This site, on an S26 family signal peptidase from Ferrimicrobium sp., asks a binder to cover a few hydrophobic side chains scattered among polar loops. Aspartates, serines and exposed backbone lie close by, and burying such groups without a partner generally costs energy. The starting design is a helical minibinder of 93 residues.

Target sequence: MRRRARLALSLPSLVMASGALAWAMVQRYEVVGDSMCPTLTHGDRLLVLKWRWVPVGRILVLQDSHSDDPFIKRLVRRSHSSIWVEGDNSLGSTDSRQLGWFSNKSVVGWAIYRYYPSSRAGSLIGE

Starting binder: QSAFEEAREMLEEEMGERARRLAEKKERVEELAREGDEDAEEEYDRLKDIYKEFRSDAKLFLHRKGGDISDEEAEEILEELEEEFGLDDFEGQ

In silico complex, binder last:
């Protein structure tokens, strides 16, 4: 005897599955230092969307092969497979102005939300 | 004149001003602590973390721009700069 169960995907199940997939694309990062002051402050904890196509003008996280730690800068320019990044605190940032172009492969993702501290929590997408 | 000396000069030229400003902030916070400022200890801890960022940036700079030097030589150059500006007090405290 064969029974074929037809499962209608419910709206709640589709919403939960989509949310789980979106959450898997997000990583946590903690800001170290003041290169992005006043926009970001040391100790800020961020959600980073793991997506290499970050819009110009937005905040991204990089991992260079010769750096032990990722770092956070603003994307100023993109040229083919290279990116030019700068910290918002020009006096406290060592960035493309000193180091030159970075490979787009160095991009970890787009910093989209600050979740800590609660007093400054909020979306970074307009930043 | 060796690769070591060239790298040292490049680091000092590029990041010496940043090191000097950090040292000035450190000294100011230490002065505020002597005057009894209640927030001085918290600000000192914040400067220690900013110093860690400076060290990380300096290592990356030496790696990308410092020419033909070893990792050990890069660390030595950084230590010399820190001693020059009195920043080695953060390290090891």
């Amino acid at each position: 005897m064969r029974r074929r169960a037809r499962l209608a995907l419910s709206l709640p199940s589709l919403v939960m599955a989509s949310g789980a997939l979106a959450w898997a694309m997000v990583q946590r990062y903690e800001v170290v230092g003041d290169s992005m002051c006043p926009t970001l402050t040391h100790g800020d904890r961020l959600l980073v969307l793991k997506w290499r196509w970050v819009p110009v003008g937005r905040i991204l996280v990089l991992q260079d092969s010769h750096s032990d730690d990722p770092f956070i800068k603003r994307l100023v320019r993109r040229s083919h497979s290279s990116i030019w990044v700068e910290g918002d605190n020009s006096l406290g940032s060592t960035d493309s102005r000193q180091l030159g172009w970075f490979s787009n492969k160095s991009v970890v993702g787009w910093a989209i939300y600050r979740y800590y501290p609660s007093s400054r929590a909020g979306s970074l997408i307009g930043e | 004149q060796s690769a070591f000396e060239e790298a040292r000069e490049m680091l000092e030229e590029e990041m010496g001003e940043r090191a000097r400003r950090l040292a000035e902030k450190k000294e100011r916070v230490e002065e505020l602590a002597r005057e009894g400022d209640e927030d001085a200890e918290e600000e000192y801890d914040r400067l220690k973390d900013i110093y860690k960022e400076f060290r990380s940036d300096a290592k990356l700079f030496l790696h990308r721009k410092g020419g033909d030097i070893s990792d050990e030589e890069a660390e030595e150059i950084l230590e010399e700069l820190e001693e020059e500006f009195g920043l080695d007090d953060f390290e090891g405290q």

All structures and binding effects described here come from prediction, and none is measured. Each variant is built on and compared with the reference, the best design up to that point. Swaps are always in the binder, and the target's residues are marked as such.

## Variant 1: position 60

The swap is L to A at position 60, in helix 2, where leucine rests against the target's H66, F71 and L99. The result is a large predicted loss, and the variant has no reliable bound arrangement. A methyl group is probably too short to cover this largely nonpolar patch.

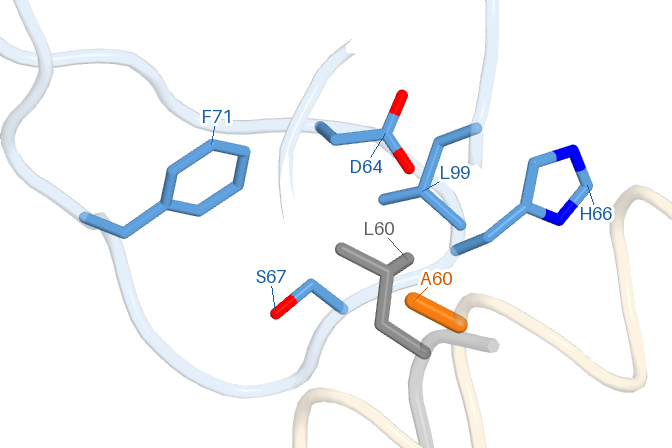
L to A at position 60 near target H66, F71 and L99, with the old side chain gray, the new one orange and the target's residues blue. Throughout, dashed lines are the polar contacts of just the one model drawn; a bond that most other predictions lack is treated as absent in the text.

## Variant 2: positions 21 and 60

R to K at position 21, in helix 1, accompanies L to R at position 60. R21 lies against target L91, and L60 against target H66, F71 and L99. This variant is predicted to bind more weakly, and its placement is uncertain. A charge on the nonpolar patch is a plausible cause, although the swap at 21 may contribute.

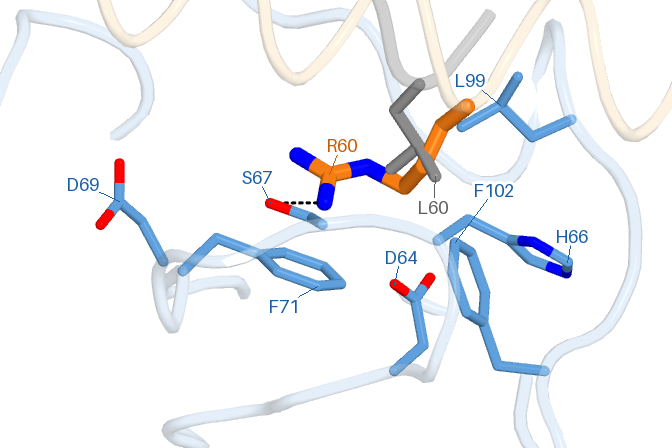
L to R at position 60, with target D64, H66, F71 and L99.

## Variant 3: positions 53 and 65

Helix 2 takes E to N at position 53 and K to E at position 65. E53 touches target G33 and hydrogen-bonds to the backbone of target D34, despite their like charges, while K65 leans on target L99. The pair comes out far behind in the prediction, with no dependable complex. Asparagine may fall short of the backbone that glutamate reaches, but either swap could be responsible.

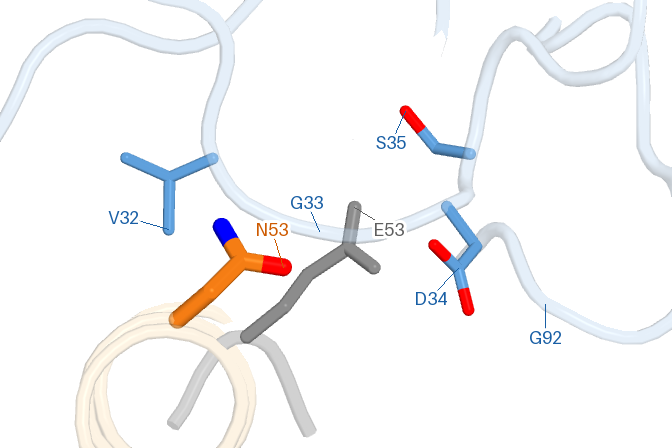
E to N at position 53, beside target V32, G33, D34 and S35.

## Variant 4: positions 50 and 65

Here I to L at position 50 is combined with K to E at position 65. The helix 2 isoleucine contacts target D34, and the lysine contacts target L99. The calculation strongly disfavors the combination and cannot place it with confidence. Since the previous variant shares E65, suspicion falls there, leaving leucine's own effect unknown.

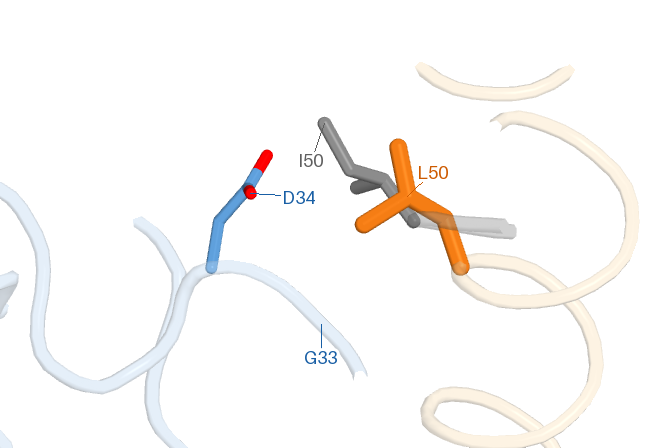
I to L at position 50, next to target G33 and D34.

## Variant 5: position 57

D to F at position 57 replaces a helix 2 aspartate that touches target T94. The variant is predicted to bind more tightly and becomes the reference. The ring keeps that contact and also reaches target F71, K73 and L99. The added nonpolar burial apparently outweighs what goes missing elsewhere: R18 leaves target G92, and E53 loses both target G33 and its hydrogen bond to the target D34 backbone.

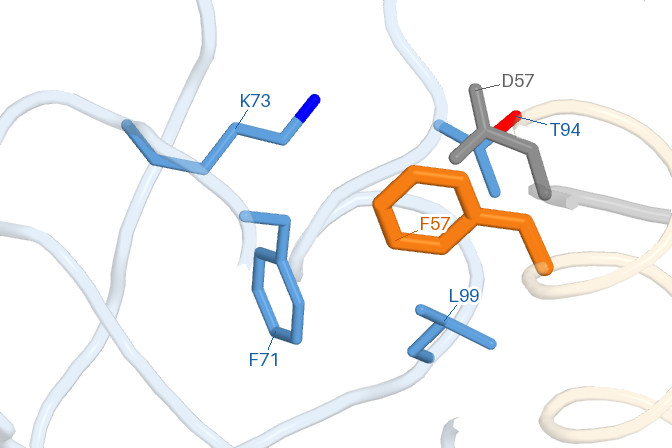
D to F at position 57, among target F71, K73, T94 and L99.

## Variant 6: position 77

I to A at position 77 shortens a helix 3 residue that has no lasting contact with the target. This is predicted to be very harmful, and no trustworthy complex emerges. Interface contacts do not explain it. The isoleucine may help hold the binder's own helices together.

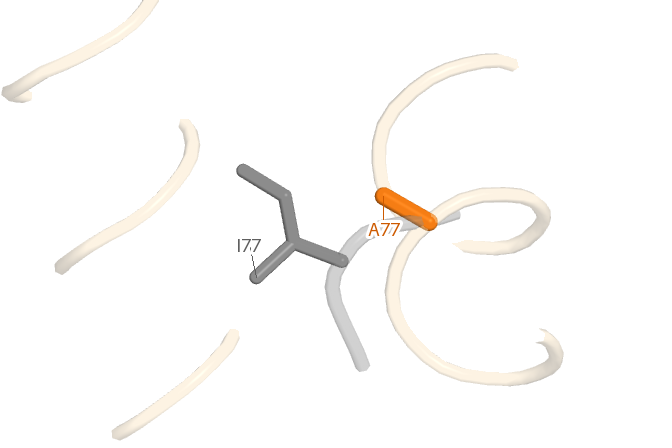
I to A at position 77, overlaid on the earlier design's pose, with no target residue near enough to draw.

## Variant 7: position 60

The swap is L to P at position 60, where leucine now sits against target D64, H66, L99 and F102. A large predicted loss follows, with the binding geometry unresolved. Proline lacks leucine's reach and has no backbone NH, so it probably both uncovers the patch and distorts helix 2.

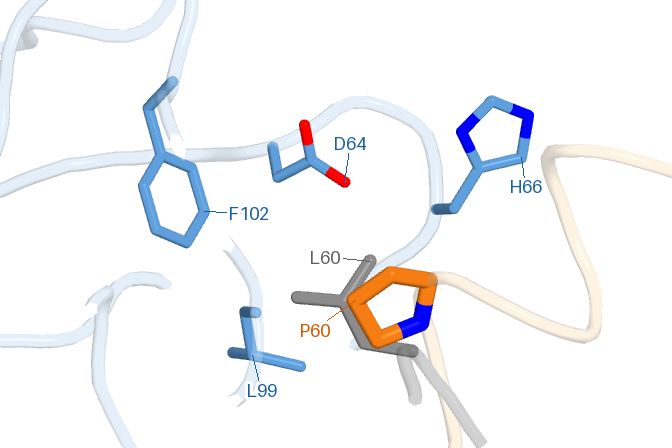
L to P at position 60, overlaid on the earlier design's pose, with target D64, H66, L99 and F102.

## Variant 8: positions 21 and 60

R to N at position 21 comes with L to F at position 60. The arginine only grazes target L91, whereas the leucine is surrounded by target D64, H66, L99 and F102. The variant is predicted to bind far more weakly and has no convincing placement. The swaps cannot be separated, but the results at 60 suggest that leucine's shape matters as well as its hydrophobicity.

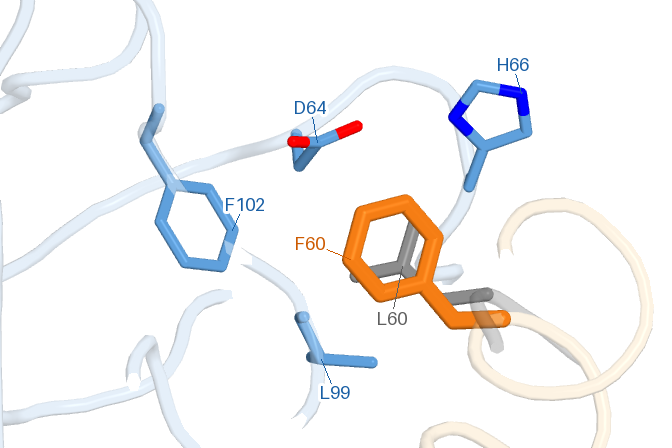
L to F at position 60, facing target D64, H66, L99 and F102.

## Variant 9: positions 18 and 59

This variant carries R to Q at position 18 and K to P at position 59. From helix 1, R18 hydrogen-bonds to target T94 and the target S93 backbone, and also rests on that threonine. From helix 2, K59 forms a salt bridge with target D68. Together the swaps are heavily disfavored by the calculation, which yields no reliable complex. Glutamine's shorter reach, the removed positive charges and a proline within a helix could each contribute.

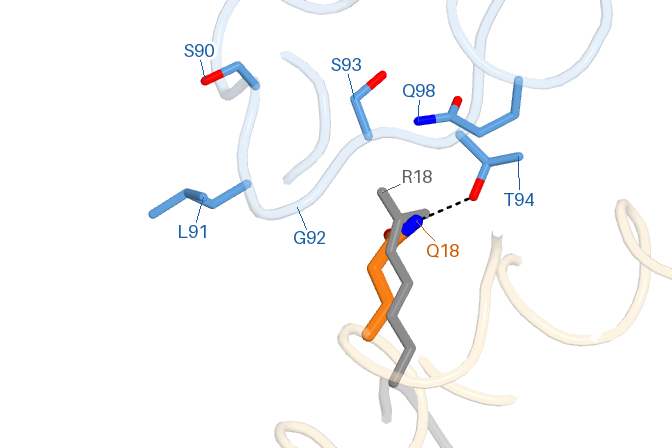
R to Q at position 18, near target G92, S93 and T94.

## Variant 10: position 18

R to I at position 18 alone replaces the arginine that bonds to target S93 and T94. It falls far behind in the prediction, and where it would sit is unclear. Isoleucine's side chain cannot donate hydrogen bonds, which this polar target loop appears to need.

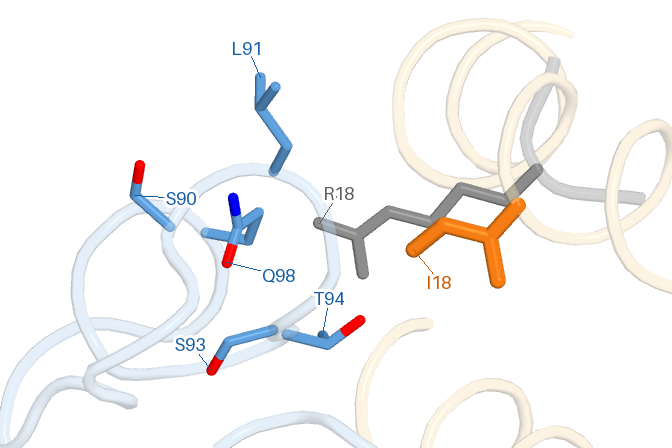
R to I at position 18, near target L91, S93 and T94.

## Variant 11: position 65

K to F at position 65 exchanges the lysine lying on target L99 for an aromatic ring. The outcome is a predicted loss. F65 still touches target L99, but L60 loses contact with target H66. The ring finds no new partner and may nudge the helix, or the positive charge may be missed.

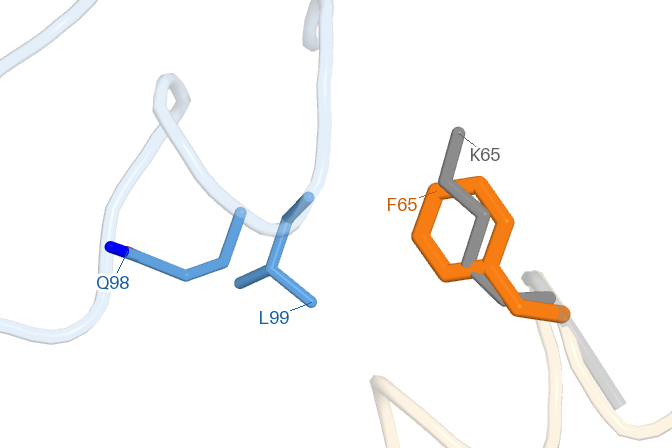
K to F at position 65, beside target Q98 and L99.

## Variant 12: positions 49 and 79

D to G at position 49, in helix 2, is paired with E to R at position 79, in helix 3. D49 touches target H42, and E79 makes no persistent target contact. The pair comes out ahead in the prediction, and both swaps enter the reference.

G49 only brushes target V32, G33 and H42, and R79 stays off the interface. E53 regains target G33 and its hydrogen bond to the target D34 backbone, again approaching that like charge, while R46 gives up a salt bridge with target D34. Glycine may let the helix settle closer, and both swaps make the binder less negative toward an aspartate-rich site. Neither can be credited separately.

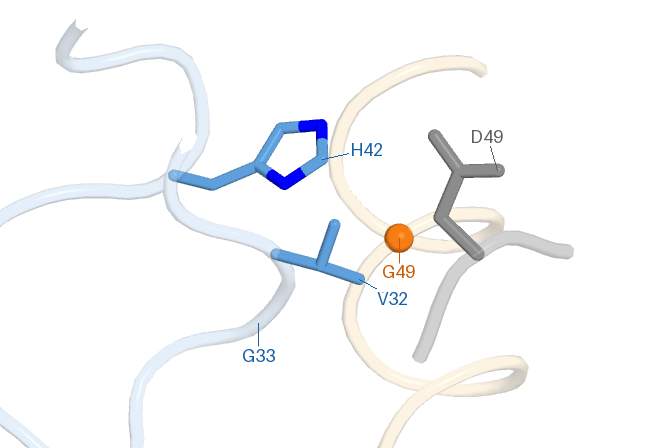
D to G at position 49, with target V32, G33 and H42.

## Variant 13: position 65

K to E at position 65 now appears alone, reversing the charge of the residue that rests on target L99. It is predicted to bind more weakly. Glutamate makes only glancing contact with target Q98 and L99. Since phenylalanine also falls behind, lysine probably suits this spot by combining a flexible hydrocarbon stem with a positive tip. The swap may account for part of the predicted losses in variants 3 and 4.

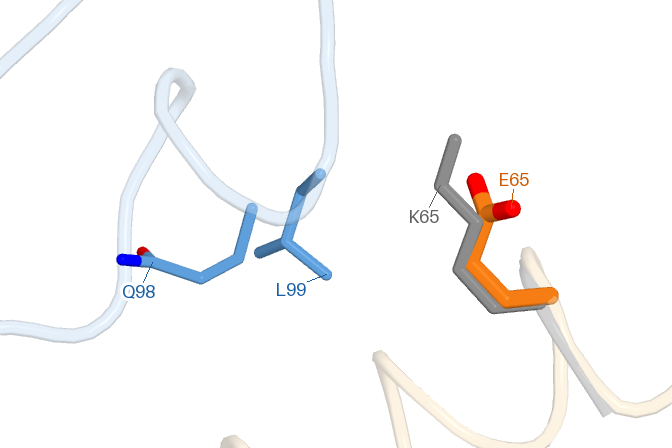
K to E at position 65, beside target Q98 and L99.

## Variant 14: position 18

R to M at position 18 puts a long, uncharged side chain in place of the arginine bonded to target T94 and the target S93 backbone. The predicted loss is large. Methionine touches target G92 but makes neither hydrogen bond. Elsewhere, S56 gains a hydrogen bond to target D69 and E53 loses contact with target S35. Taken with glutamine and isoleucine, this suggests that the loop needs arginine's combination of reach and charged hydrogen-bond donors.

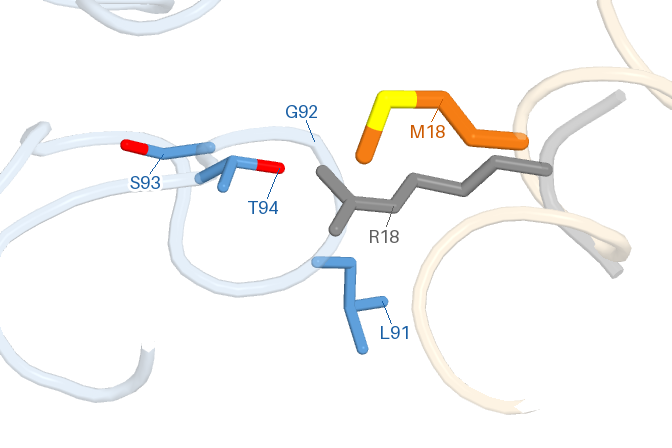
R to M at position 18, along target L91, G92, S93 and T94.

## Variant 15: position 50

I to V at position 50 trims a carbon from the side chain facing target G33 and D34. The calculation favors it, and V50 is carried forward. Valine touches the same residues, so the contacts do not explain the predicted gain. A smaller side chain may simply fit better against this loop.

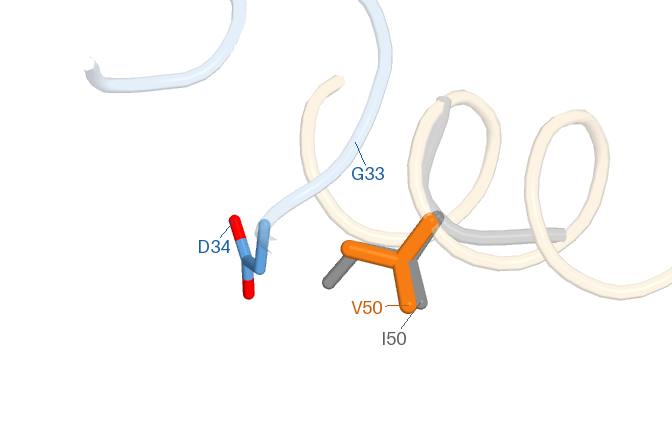
I to V at position 50, next to target G33 and D34.

## Variant 16: positions 56 and 57

Neighbors in helix 2 change together: S to H at position 56 and F to D at position 57. S56 scarcely reaches target S67, while F57 contacts target F71, K73, T94 and L99. The result is a predicted gain, making this the reference.

H56 lies against target S67, D69 and F71 and hydrogen-bonds to the target D69 backbone. The restored D57 keeps only target T94. R18, E53 and L60 pick up target G92, V32 and D64, respectively, while R18 loses its bond to the target S93 backbone and R64 stops packing against target L99. Histidine may take over the covering of target F71 while also satisfying a polar group, but no variant isolates it.

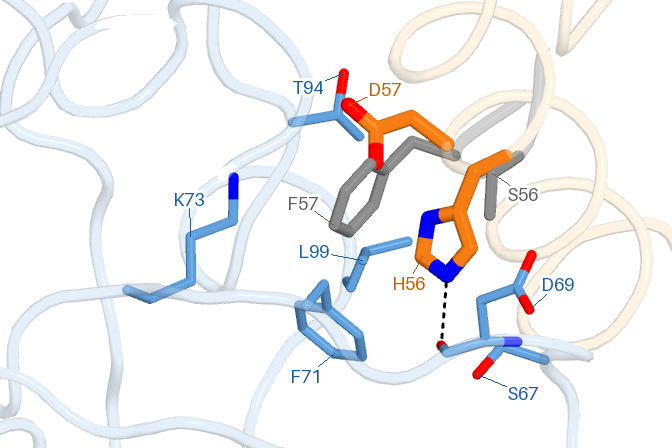
S to H at position 56 and F to D at position 57, with target S67, D69, F71, K73, T94 and L99.

## Variant 17: position 22

L to I at position 22 alters a helix 1 residue with no regular target contact. The swap is predicted to be harmless but no real improvement, so the reference stands. Isoleucine also stays clear of the target and presumably fills much the same role within the binder.

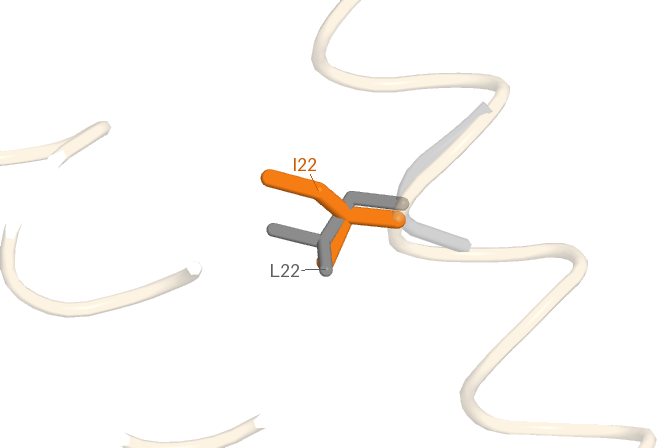
L to I at position 22, with no target residue close enough to show.

## Variant 18: positions 23 and 88

A to N at position 23, in helix 1, comes with D to A at position 88, in a loop. Neither original residue consistently touches the target. Predicted binding is essentially unchanged, and the swaps are not kept. The new residues also remain off the interface, which probably explains the indifference.

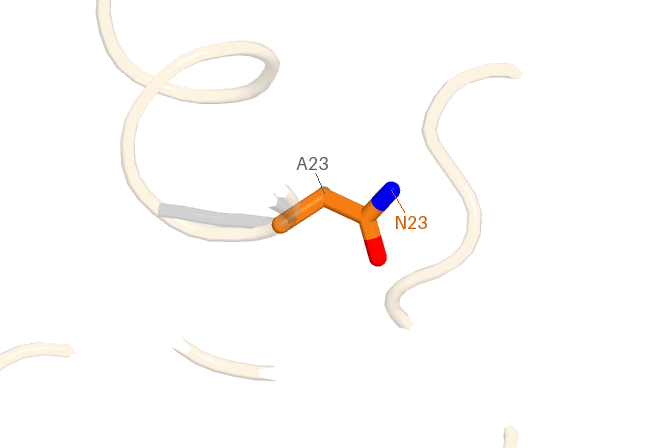
A to N at position 23, with no target residue in drawing range.

## What this target wants

The best design is variant 16, which comes out far ahead of the start in the prediction and has a confidently modelled interface. It differs from the start at G49, V50, H56 and R79.

Final binder: QSAFEEAREMLEEEMGERARRLAEKKERVEELAREGDEDAEEEYDRLKGVYKEFRHDAKLFLHRKGGDISDEEAEEILRELEEEFGLDDFEGQ

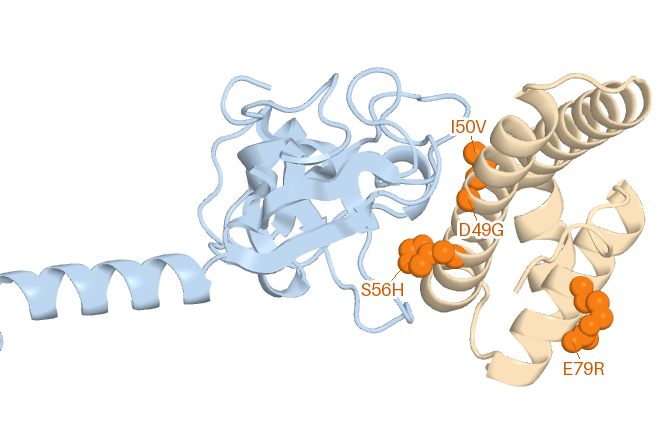
The final complex, with the target pale blue, the binder pale orange and the side chains that differ from the start as orange spheres.

The predictions favor an interface carried by helix 2 and supported from helix 1 by R18. Position 60 wants leucine, which covers target F71, L99 and F102. Position 18 wants arginine, hydrogen-bonding to target T94 and the nearby backbone, and position 65 prefers lysine against target L99. A ring near target F71 features in predicted gains, either as F57 or as H56 alongside D57.

Facing the target loop from V32 to S35, the calculation favors a compact valine at 50 and accepts glycine at 49, tested only with R79. E53 bonds to that loop's backbone and to target S35, and is never swapped alone. F61 on target L99, H63 on target H66 and the salt bridge from binder R64 to target D64 are present in both the starting and final designs, but remain untested.

The predictions argue against replacing L60 or R18, putting an acid or a ring at 65, introducing proline into helix 2, and cutting I77 down to alanine, even though it makes no steady contact with the target.